A tryptophan on one of its helices is the most distinctive residue of this site on a VapC family toxin from Dietzia, part of a type II toxin-antitoxin system. Around it lie aliphatic side chains, several alanines and some charged residues. The binder is a 64-residue miniprotein that faces the site with a set of β-strands. All structures and binding outcomes described here are computed, not measured.

Target sequence: MTVLLDTHLILWWMSGSPGVGPRSRALLSSSPSRYCSAVSIWEIALKKSRGKLDVVDGFEDQIPSMGMTHLPIDATHAAAVSAVSLPHRDPFDQLLVAQAQVDGLRLLTADAAILSAGLEFVLDARE

Starting binder sequence: GYFLFKFEGASAAFVVYKDGDEDDLDVFLLFPDNTAVHIDSDGKTKTMNIDFDEAMRLVKKKAQ

This is the structural model for those sequences.
Amino acid sequence: MTVLLDTHLILWWMSGSPGVGPRSRALLSSSPSRYCSAVSIWEIALKKSRGKLDVVDGFEDQIPSMGMTHLPIDATHAAAVSAVSLPHRDPFDQLLVAQAQVDGLRLLTADAAILSAGLEFVLDARE
Amino acid sequence: GYFLFKFEGASAAFVVYKDGDEDDLDVFLLFPDNTAVHIDSDGKTKTMNIDFDEAMRLVKKKAQ
């Protein structure tokens, strides 16, 4: 099954941090693709521009060499945000959930707010 | 204020915010076919058919 990574997991994957549980590691190694959404690239770029995150310029070019696949968004994903119900108002999280739902992907995350929504296609990265 | 980004799949992405409130964001996404989607701070969406210059004008007006 194909997996969409949330922004935190992408940063972890880029840094080699061992923040992912054993079930999630097995899923990631057996999946044909690990998707990196354009939404996450946008969020990283925004945080970098605001001084909140230290990443190199051009980091997005390294995504394929790290075993992830870029996934673009379109207007269908953006419009689907109105069907997303999350306990917080983070537009990046809303867009990621909307994209996973529309594209039939599993969203892997450790974010408690996203996990608390009880969505069937959302998987807990800590497991 | 606002930030302008370009990324794969969209012609432009704008994040509109009030200074000191990073949790209350409006987002405008403009796609190559001049479809634009506005996501307000409540997560409600509105689809529009506007070009980049008109999208920029709307974003600047809302950022005031």

In the starting model, binder residues F5, F7, A13, V15, V27 and L29 gather around the target's W42. Binder F31 lies against target I73, D74, A75 and A78, while binder I39 meets target V81 and L95. Salt bridges join the binder's E22 to R50 and K52, and its D42 to R89. Each mutant is made from the running best, initially this design, and compared with it. Substitutions always refer to positions in the binder.

The first mutant changes F to M at position 5, in the first strand, and is predicted to bind about as well as the start. Phenylalanine touches the target's W42 and A45, whereas methionine keeps only W42. Farther away, binder F31 loses target I73 and binder T35 loses target A75. A flexible hydrophobic chain seems an adequate replacement for the ring, but it offers no advantage and is not kept.

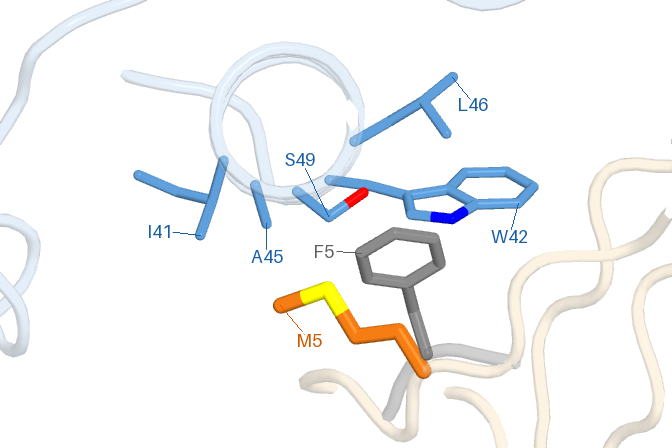
F to M at position 5 beside target W42, A45 and L46, with the old side chain gray, the new one orange and target residues blue. In every panel, a dashed line is a polar contact in that particular model; the text counts only contacts that most of the models share.

Changing F to E at position 3 together with D to L at position 24 is expected to help. In the first strand, F3 rests against the target's L46; glutamate instead forms a hydrogen bond with S49 and a salt bridge with R50. In the third strand, D24 has no lasting partner, but leucine reaches the target's P91 and F92. Binder E22 no longer lies against R50, and binder D42 loses its salt bridge to R89.

Both new side chains suit their surroundings, one polar among polar groups and the other hydrophobic against two rings. Either could account for the gain. The pair is carried forward in a new running best.

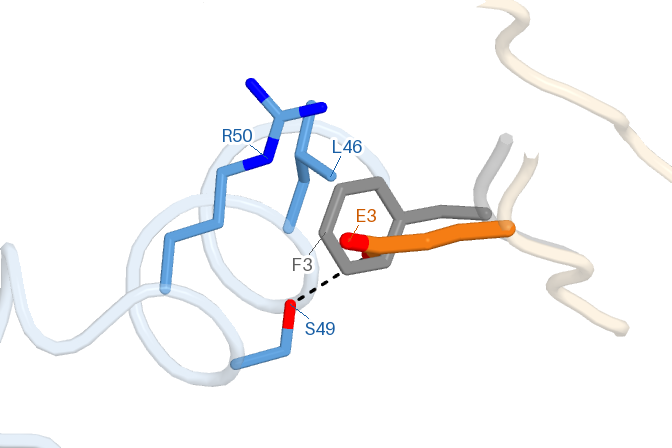
F to E at position 3, with target L46, S49 and R50.

The next mutant combines F to Y at position 31 with D to E at position 42, and the calculation strongly disfavors it. In the running best, F31 of the third strand covers target I73, D74, A75 and A78, and the binder's loop residue D42 has a hydrogen bond to R89 involving the backbone. The mutant cannot be placed reliably on the target, so its contacts are unknown. Tyrosine's hydroxyl may lack room or a partner, but the longer acid could also be responsible. Neither is retained.

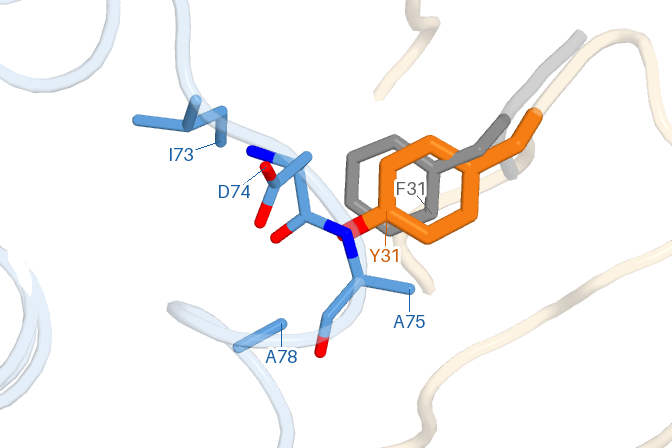
F to Y at position 31, overlaid on the earlier design's pose beside target I73, D74, A75 and A78.

With L to E at position 29 and I to F at position 39, the design is much less likely to bind, by the model. L29, in the third strand, touches target W42 and L95, and I39, in the fourth, touches V81 and L95. Again no dependable arrangement of the complex emerges. Burying a carboxylate among hydrophobic groups is usually costly, and a phenyl ring may not fit where isoleucine does. The effects cannot be separated, and the running best stands.

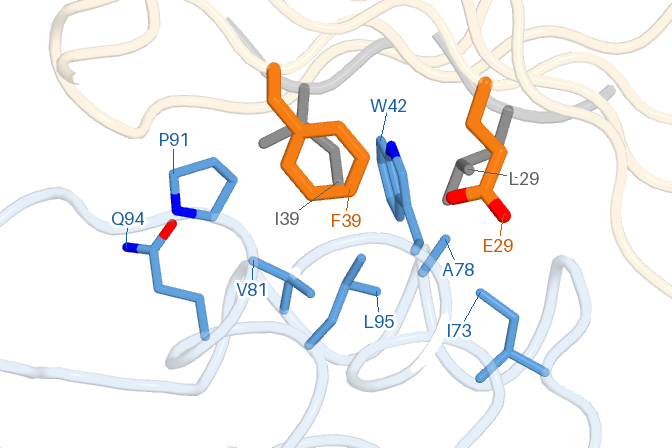
L to E at position 29 and I to F at position 39, with target W42, V81, P91 and L95.

A mutant with A to I at position 12 and F to Q at position 14, both in the second strand, is predicted to bind better. Alanine makes no consistent contact, while the larger isoleucine reaches the target's W42. F14 only grazes that tryptophan, and glutamine finds a hydrogen bond to R50 instead. There is also a rearrangement nearby: binder F7 leaves W42 and I73 for I41, E60 and H70, and binder A13 loses W42.

The gain may come from the hydrophobic contact, the polar one or the new setting of F7. Both substitutions enter the running best.

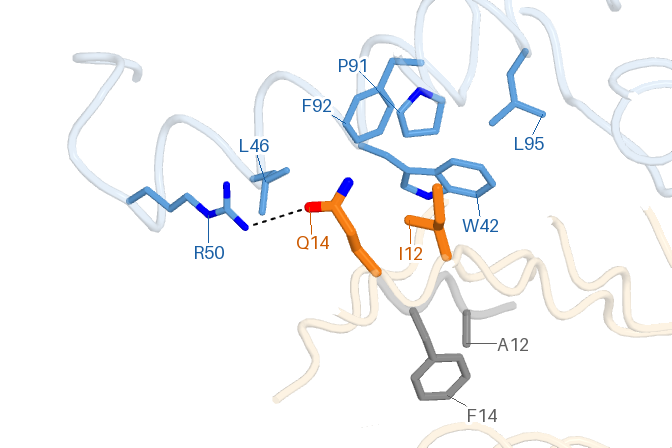
A to I at position 12 and F to Q at position 14, with the old binder overlaid on the new pose near target W42, L46, R50 and F92.

Substituting K to M at position 6 and Q to L at position 14 is predicted to be harmful. K6, in the first strand, only brushes the target's W42, and methionine has no regular contact. Leucine cannot make glutamine's hydrogen bond to R50 and finds no replacement partner. Binder A13 and V15 pick up W42, and binder E22 gains a backbone hydrogen bond with R50, but F7 loses target I41, E60 and H70. The added hydrophobic groups apparently contribute little while useful contacts disappear, and the mutant is set aside.

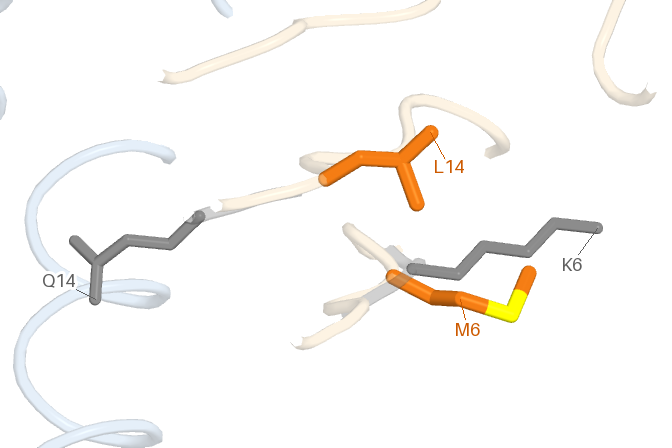
K to M at position 6 and Q to L at position 14, with the old binder overlaid on the new pose and no target residue near enough to draw.

On its own, F to A at position 5 is favored by the calculation. In the running best, the ring lies along target W42, A45, L46 and S49; alanine keeps just W42 and L46. Elsewhere, binder A10 gains a backbone hydrogen bond with W42, and Q14 comes against the target's F92.

A plausible reading is that a small side chain lets the neighboring strand settle more closely onto the target. That would also explain why methionine, still fairly large, brought no benefit earlier. A residue can touch more of the target and yet fit less well. Alanine joins the running best.

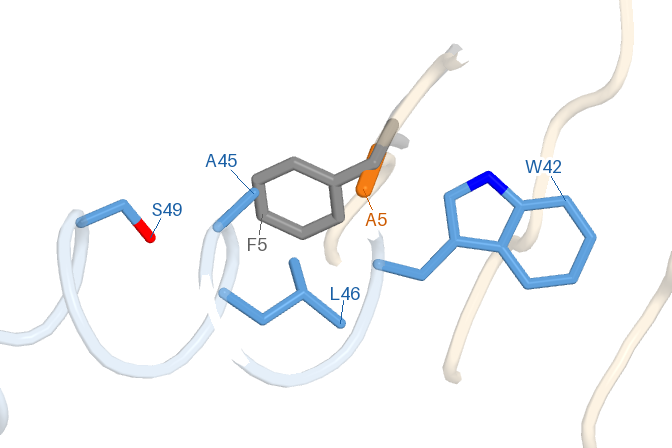
F to A at position 5, with target W42, A45, L46 and S49.

The single substitution F to V at position 31 is expected to hurt badly. Of the target patch formed by I73, D74, A75 and A78, valine reaches only D74. Binder T35 loses A75, L29 loses L95 and gains D74, and A10 gives up its hydrogen bond with W42, although F7 returns to that tryptophan. Target alanines offer a low, nonpolar surface that a broad ring can cover, and valine is probably too short to do so. With no second substitution to share the effect, this is direct support for keeping F31.

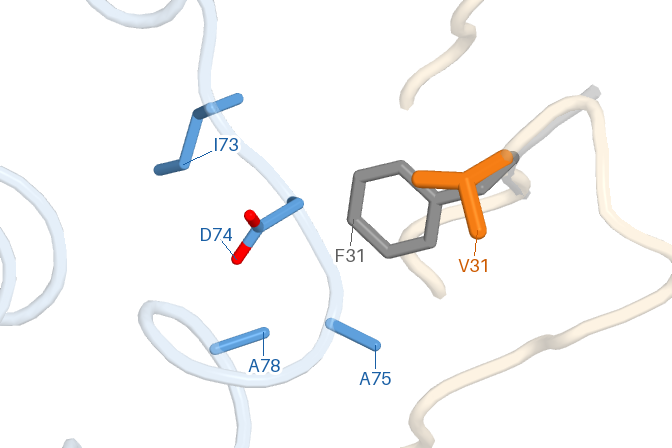
F to V at position 31, with target I73, D74, A75 and A78.

Changing S to Q at position 41, in a binder loop, is predicted to be harmless. Serine's backbone hydrogen bond with the target's R89 gives way to a glancing contact. That bond appears to contribute little, but nothing is gained either, so serine stays.

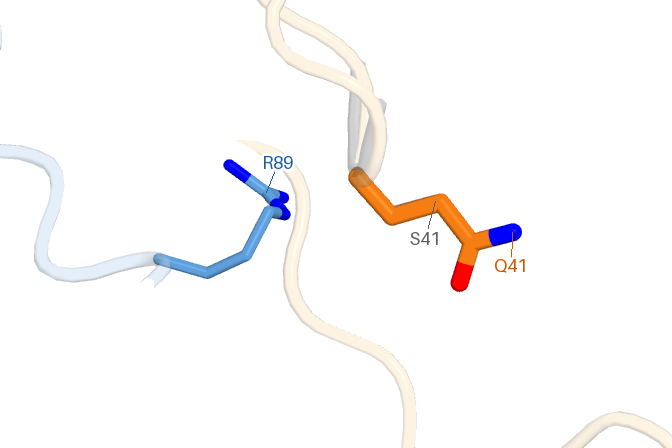
S to Q at position 41, with target R89.

Pairing A to F at position 5 with I to D at position 12 gives a mutant predicted to bind far worse. The restored ring touches target W42 and A45, where alanine touches W42 and L46. I12 by now lies against both W42 and F92, and aspartate engages neither. The binder moves on the target: its S11 meets P72 and hydrogen-bonds to the backbone of I73, its F7 trades I41 and E60 for W42, and its E3 loses the salt bridge to R50.

The mutant undoes a favorable substitution and puts a charge in place of a hydrophobic contact between aromatic rings. Both probably contribute, and neither is kept.

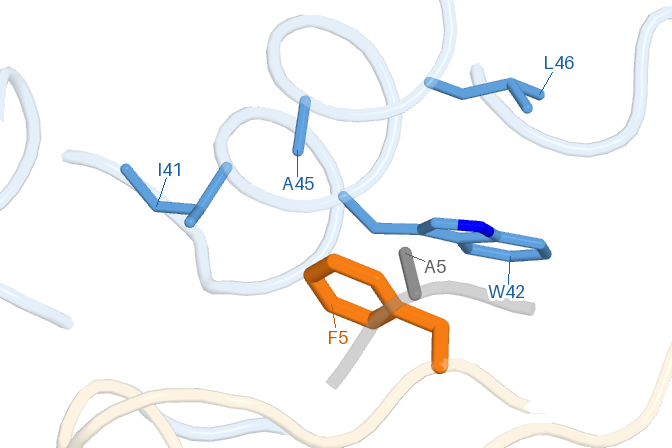
A to F at position 5, with target I41, W42, A45 and L46.

E to M at position 22, in the third strand, makes no appreciable difference to predicted binding. The glutamate formed salt bridges in the starting design, but in the running best it only skims the target's R89. Methionine has no persistent contact. The position now seems peripheral, and it is left as glutamate.

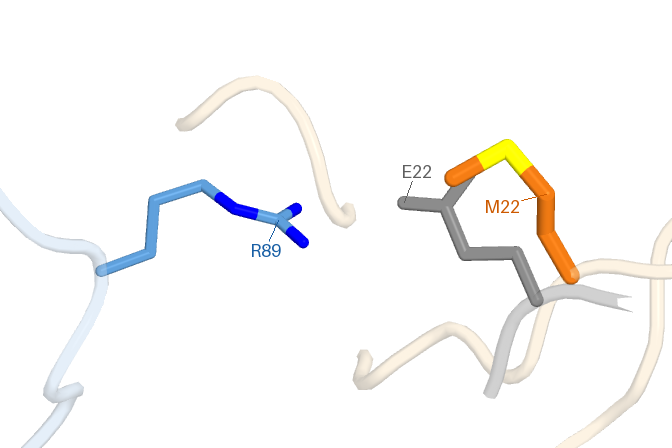
E to M at position 22, with target R89.

When I to F at position 39 is combined with T to Y at position 45, the result is predicted to be very harmful. I39 normally meets target V81 and L95. T45, in the fifth strand, sits against A79, V81 and S82 and hydrogen-bonds to the backbone of A79. The model finds no convincing placement for the mutant, perhaps because the rings crowd a surface suited to compact, branched side chains. Phenylalanine at 39 has now appeared in two strongly disfavored mutants, which makes it suspect, though it had a partner each time. The running best is unchanged.

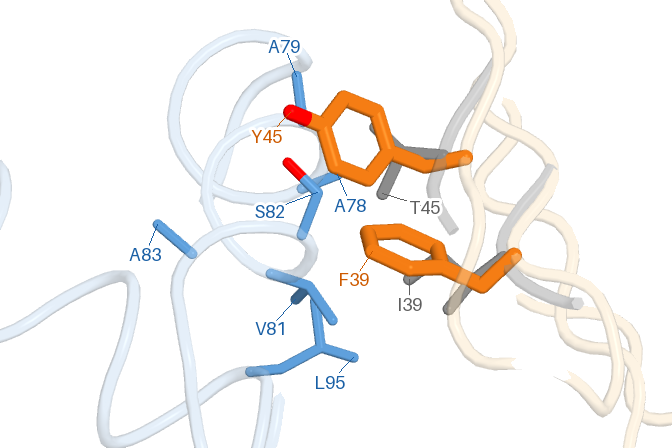
I to F at position 39 and T to Y at position 45, overlaid on the earlier design's pose near target A79, V81, S82 and L95.

A mutant carrying K to L at position 6 and F to Y at position 31 is far less likely to bind, by the model. K6 has only a marginal contact with target W42, whereas F31 spans I73, D74, A75 and A78. As with the earlier tyrosine mutant, the binder's position cannot be established with confidence. The shared hydroxyl is the likelier cause, although tyrosine is not tested alone. Together with the valine result, this suggests a need for a side chain that is both large and nonpolar. The mutant is discarded.

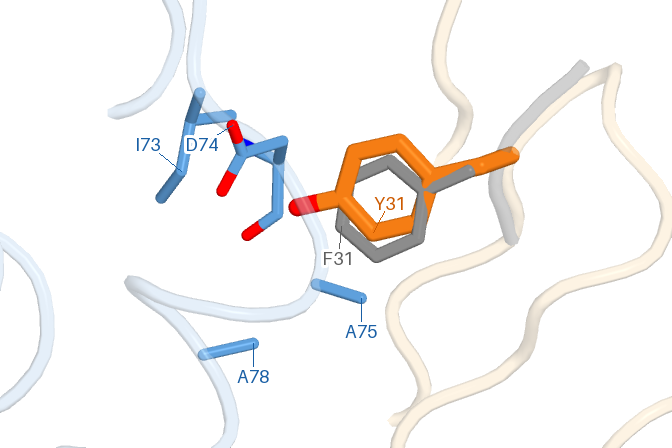
F to Y at position 31, overlaid on the earlier design's pose with target I73, D74, A75 and A78.

The calculation heavily disfavors the combination of A to M at position 10 and G to S at position 43. A10, in the second strand, nestles against target W42 and shares a backbone hydrogen bond with it; methionine contacts A38 instead. G43, in the fifth strand, lightly touches V81 and S82, while serine hydrogen-bonds to Q94. The whole binder is displaced, bringing its I12 to I73, V15 to W42 and Y17 to L46. Its A5 loses W42 and L46, and its E3 loses the salt bridge to R50.

One or both positions may have no room for a larger residue in the original arrangement. The new contacts evidently do not compensate, so alanine and glycine remain.

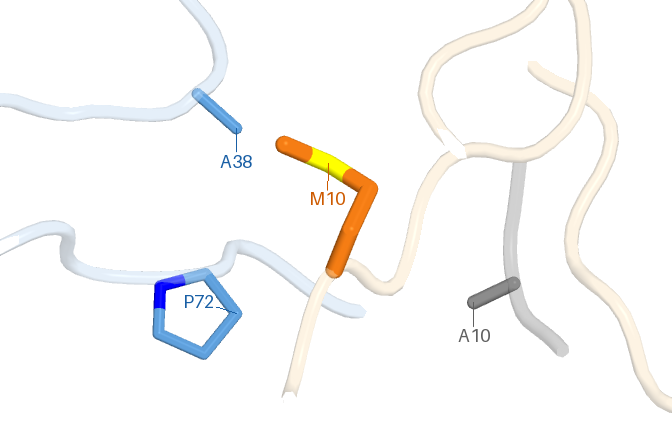
A to M at position 10, with the old binder overlaid on the new pose beside target A38 and P72.

Changing E to F at position 3 and A to F at position 5 is expected to hurt. Position 3 exchanges its salt bridge with target R50 for contact with A45 and L46, and position 5 exchanges L46 for A45 while keeping W42. Binder A10 loses its hydrogen bond with W42, and Q14 loses F92. These are the very contacts that appeared when alanine was introduced at 5, which supports the idea that bulk there obstructs the fit. The share due to position 3 is unknown, and the reversions are not adopted.

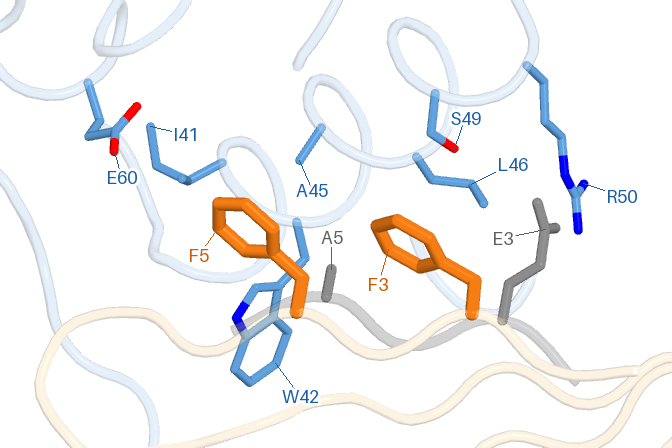
E to F at position 3 and A to F at position 5, with target W42, A45, L46 and R50.

With V to I at position 27, in the third strand, the design is predicted to bind neither better nor worse. Both side chains rest against the target's P91, and the extra carbon finds no new partner. Valine is retained.

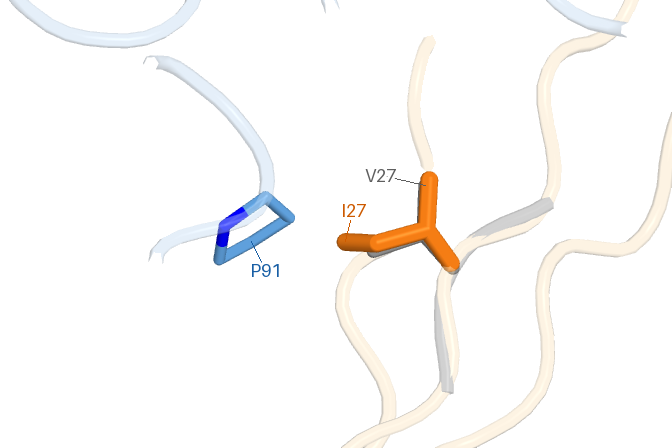
V to I at position 27, with target P91.

Reversing a charge, E to R at position 3, is predicted to be harmless. Arginine still lies against the target's R50, but the salt bridge is replaced by neighboring positive charges, and binder Q14 loses its hydrogen bond to R50. The contacts would suggest a penalty and do not explain its absence. It follows that neither polar interaction with R50 appears essential, and the earlier gains should not be credited to them alone. Glutamate stays.

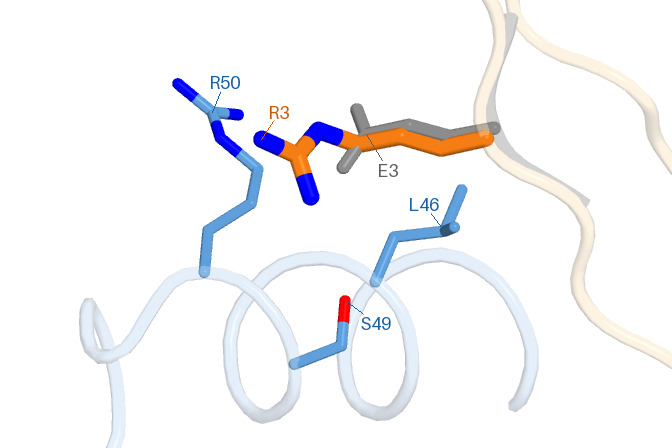
E to R at position 3, with target L46, S49 and R50.

The best design overall carries F to E at position 3, F to A at position 5, A to I at position 12, F to Q at position 14 and D to L at position 24. It is predicted to bind far better than the start, with a confidently modelled interface. In that model the target's P91 is met by binder L25 and V27, and L24 is no longer among the main contacts.

Final binder sequence: GYELAKFEGASIAQVVYKDGDEDLLDVFLLFPDNTAVHIDSDGKTKTMNIDFDEAMRLVKKKAQ

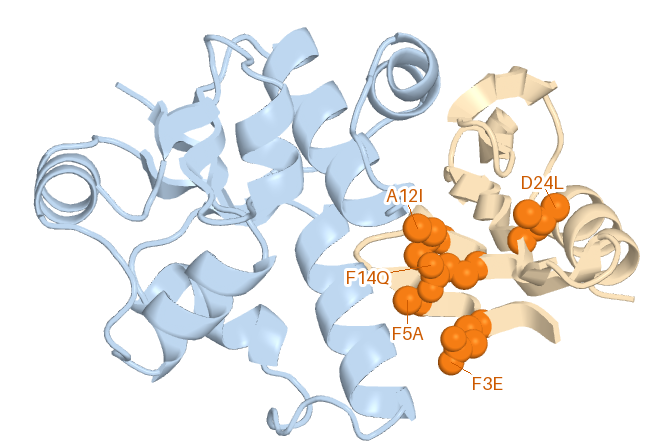
The final complex, with the target pale blue, the binder pale orange and the side chains that differ from the start as orange spheres.

The predictions favor a binder that surrounds the target's W42 with close-fitting nonpolar residues: alanine at binder positions 5 and 10, and larger aliphatic side chains at 12 and 29. Beside them, binder F7 lies against target A38, I41, E60 and H70. A second hydrophobic area needs phenylalanine at 31 over target I73, D74, A75 and A78, and appears to suit compact, branched residues at 39 and 45 against V81 and its neighbors. Polar side chains at 3 and 14 fit near R50, although the sign of the charge at 3 matters little. Positions 22 and 41 tolerate the changes tried, and 27 accepts valine or isoleucine.

The clearest things to avoid are bulk at position 5 and shrinking position 31 to valine. On the weaker evidence of paired substitutions, the predictions also argue against tyrosine at 31, acids at 12 or 29, aromatic rings at 39 or 45, and larger residues at 10 or 43.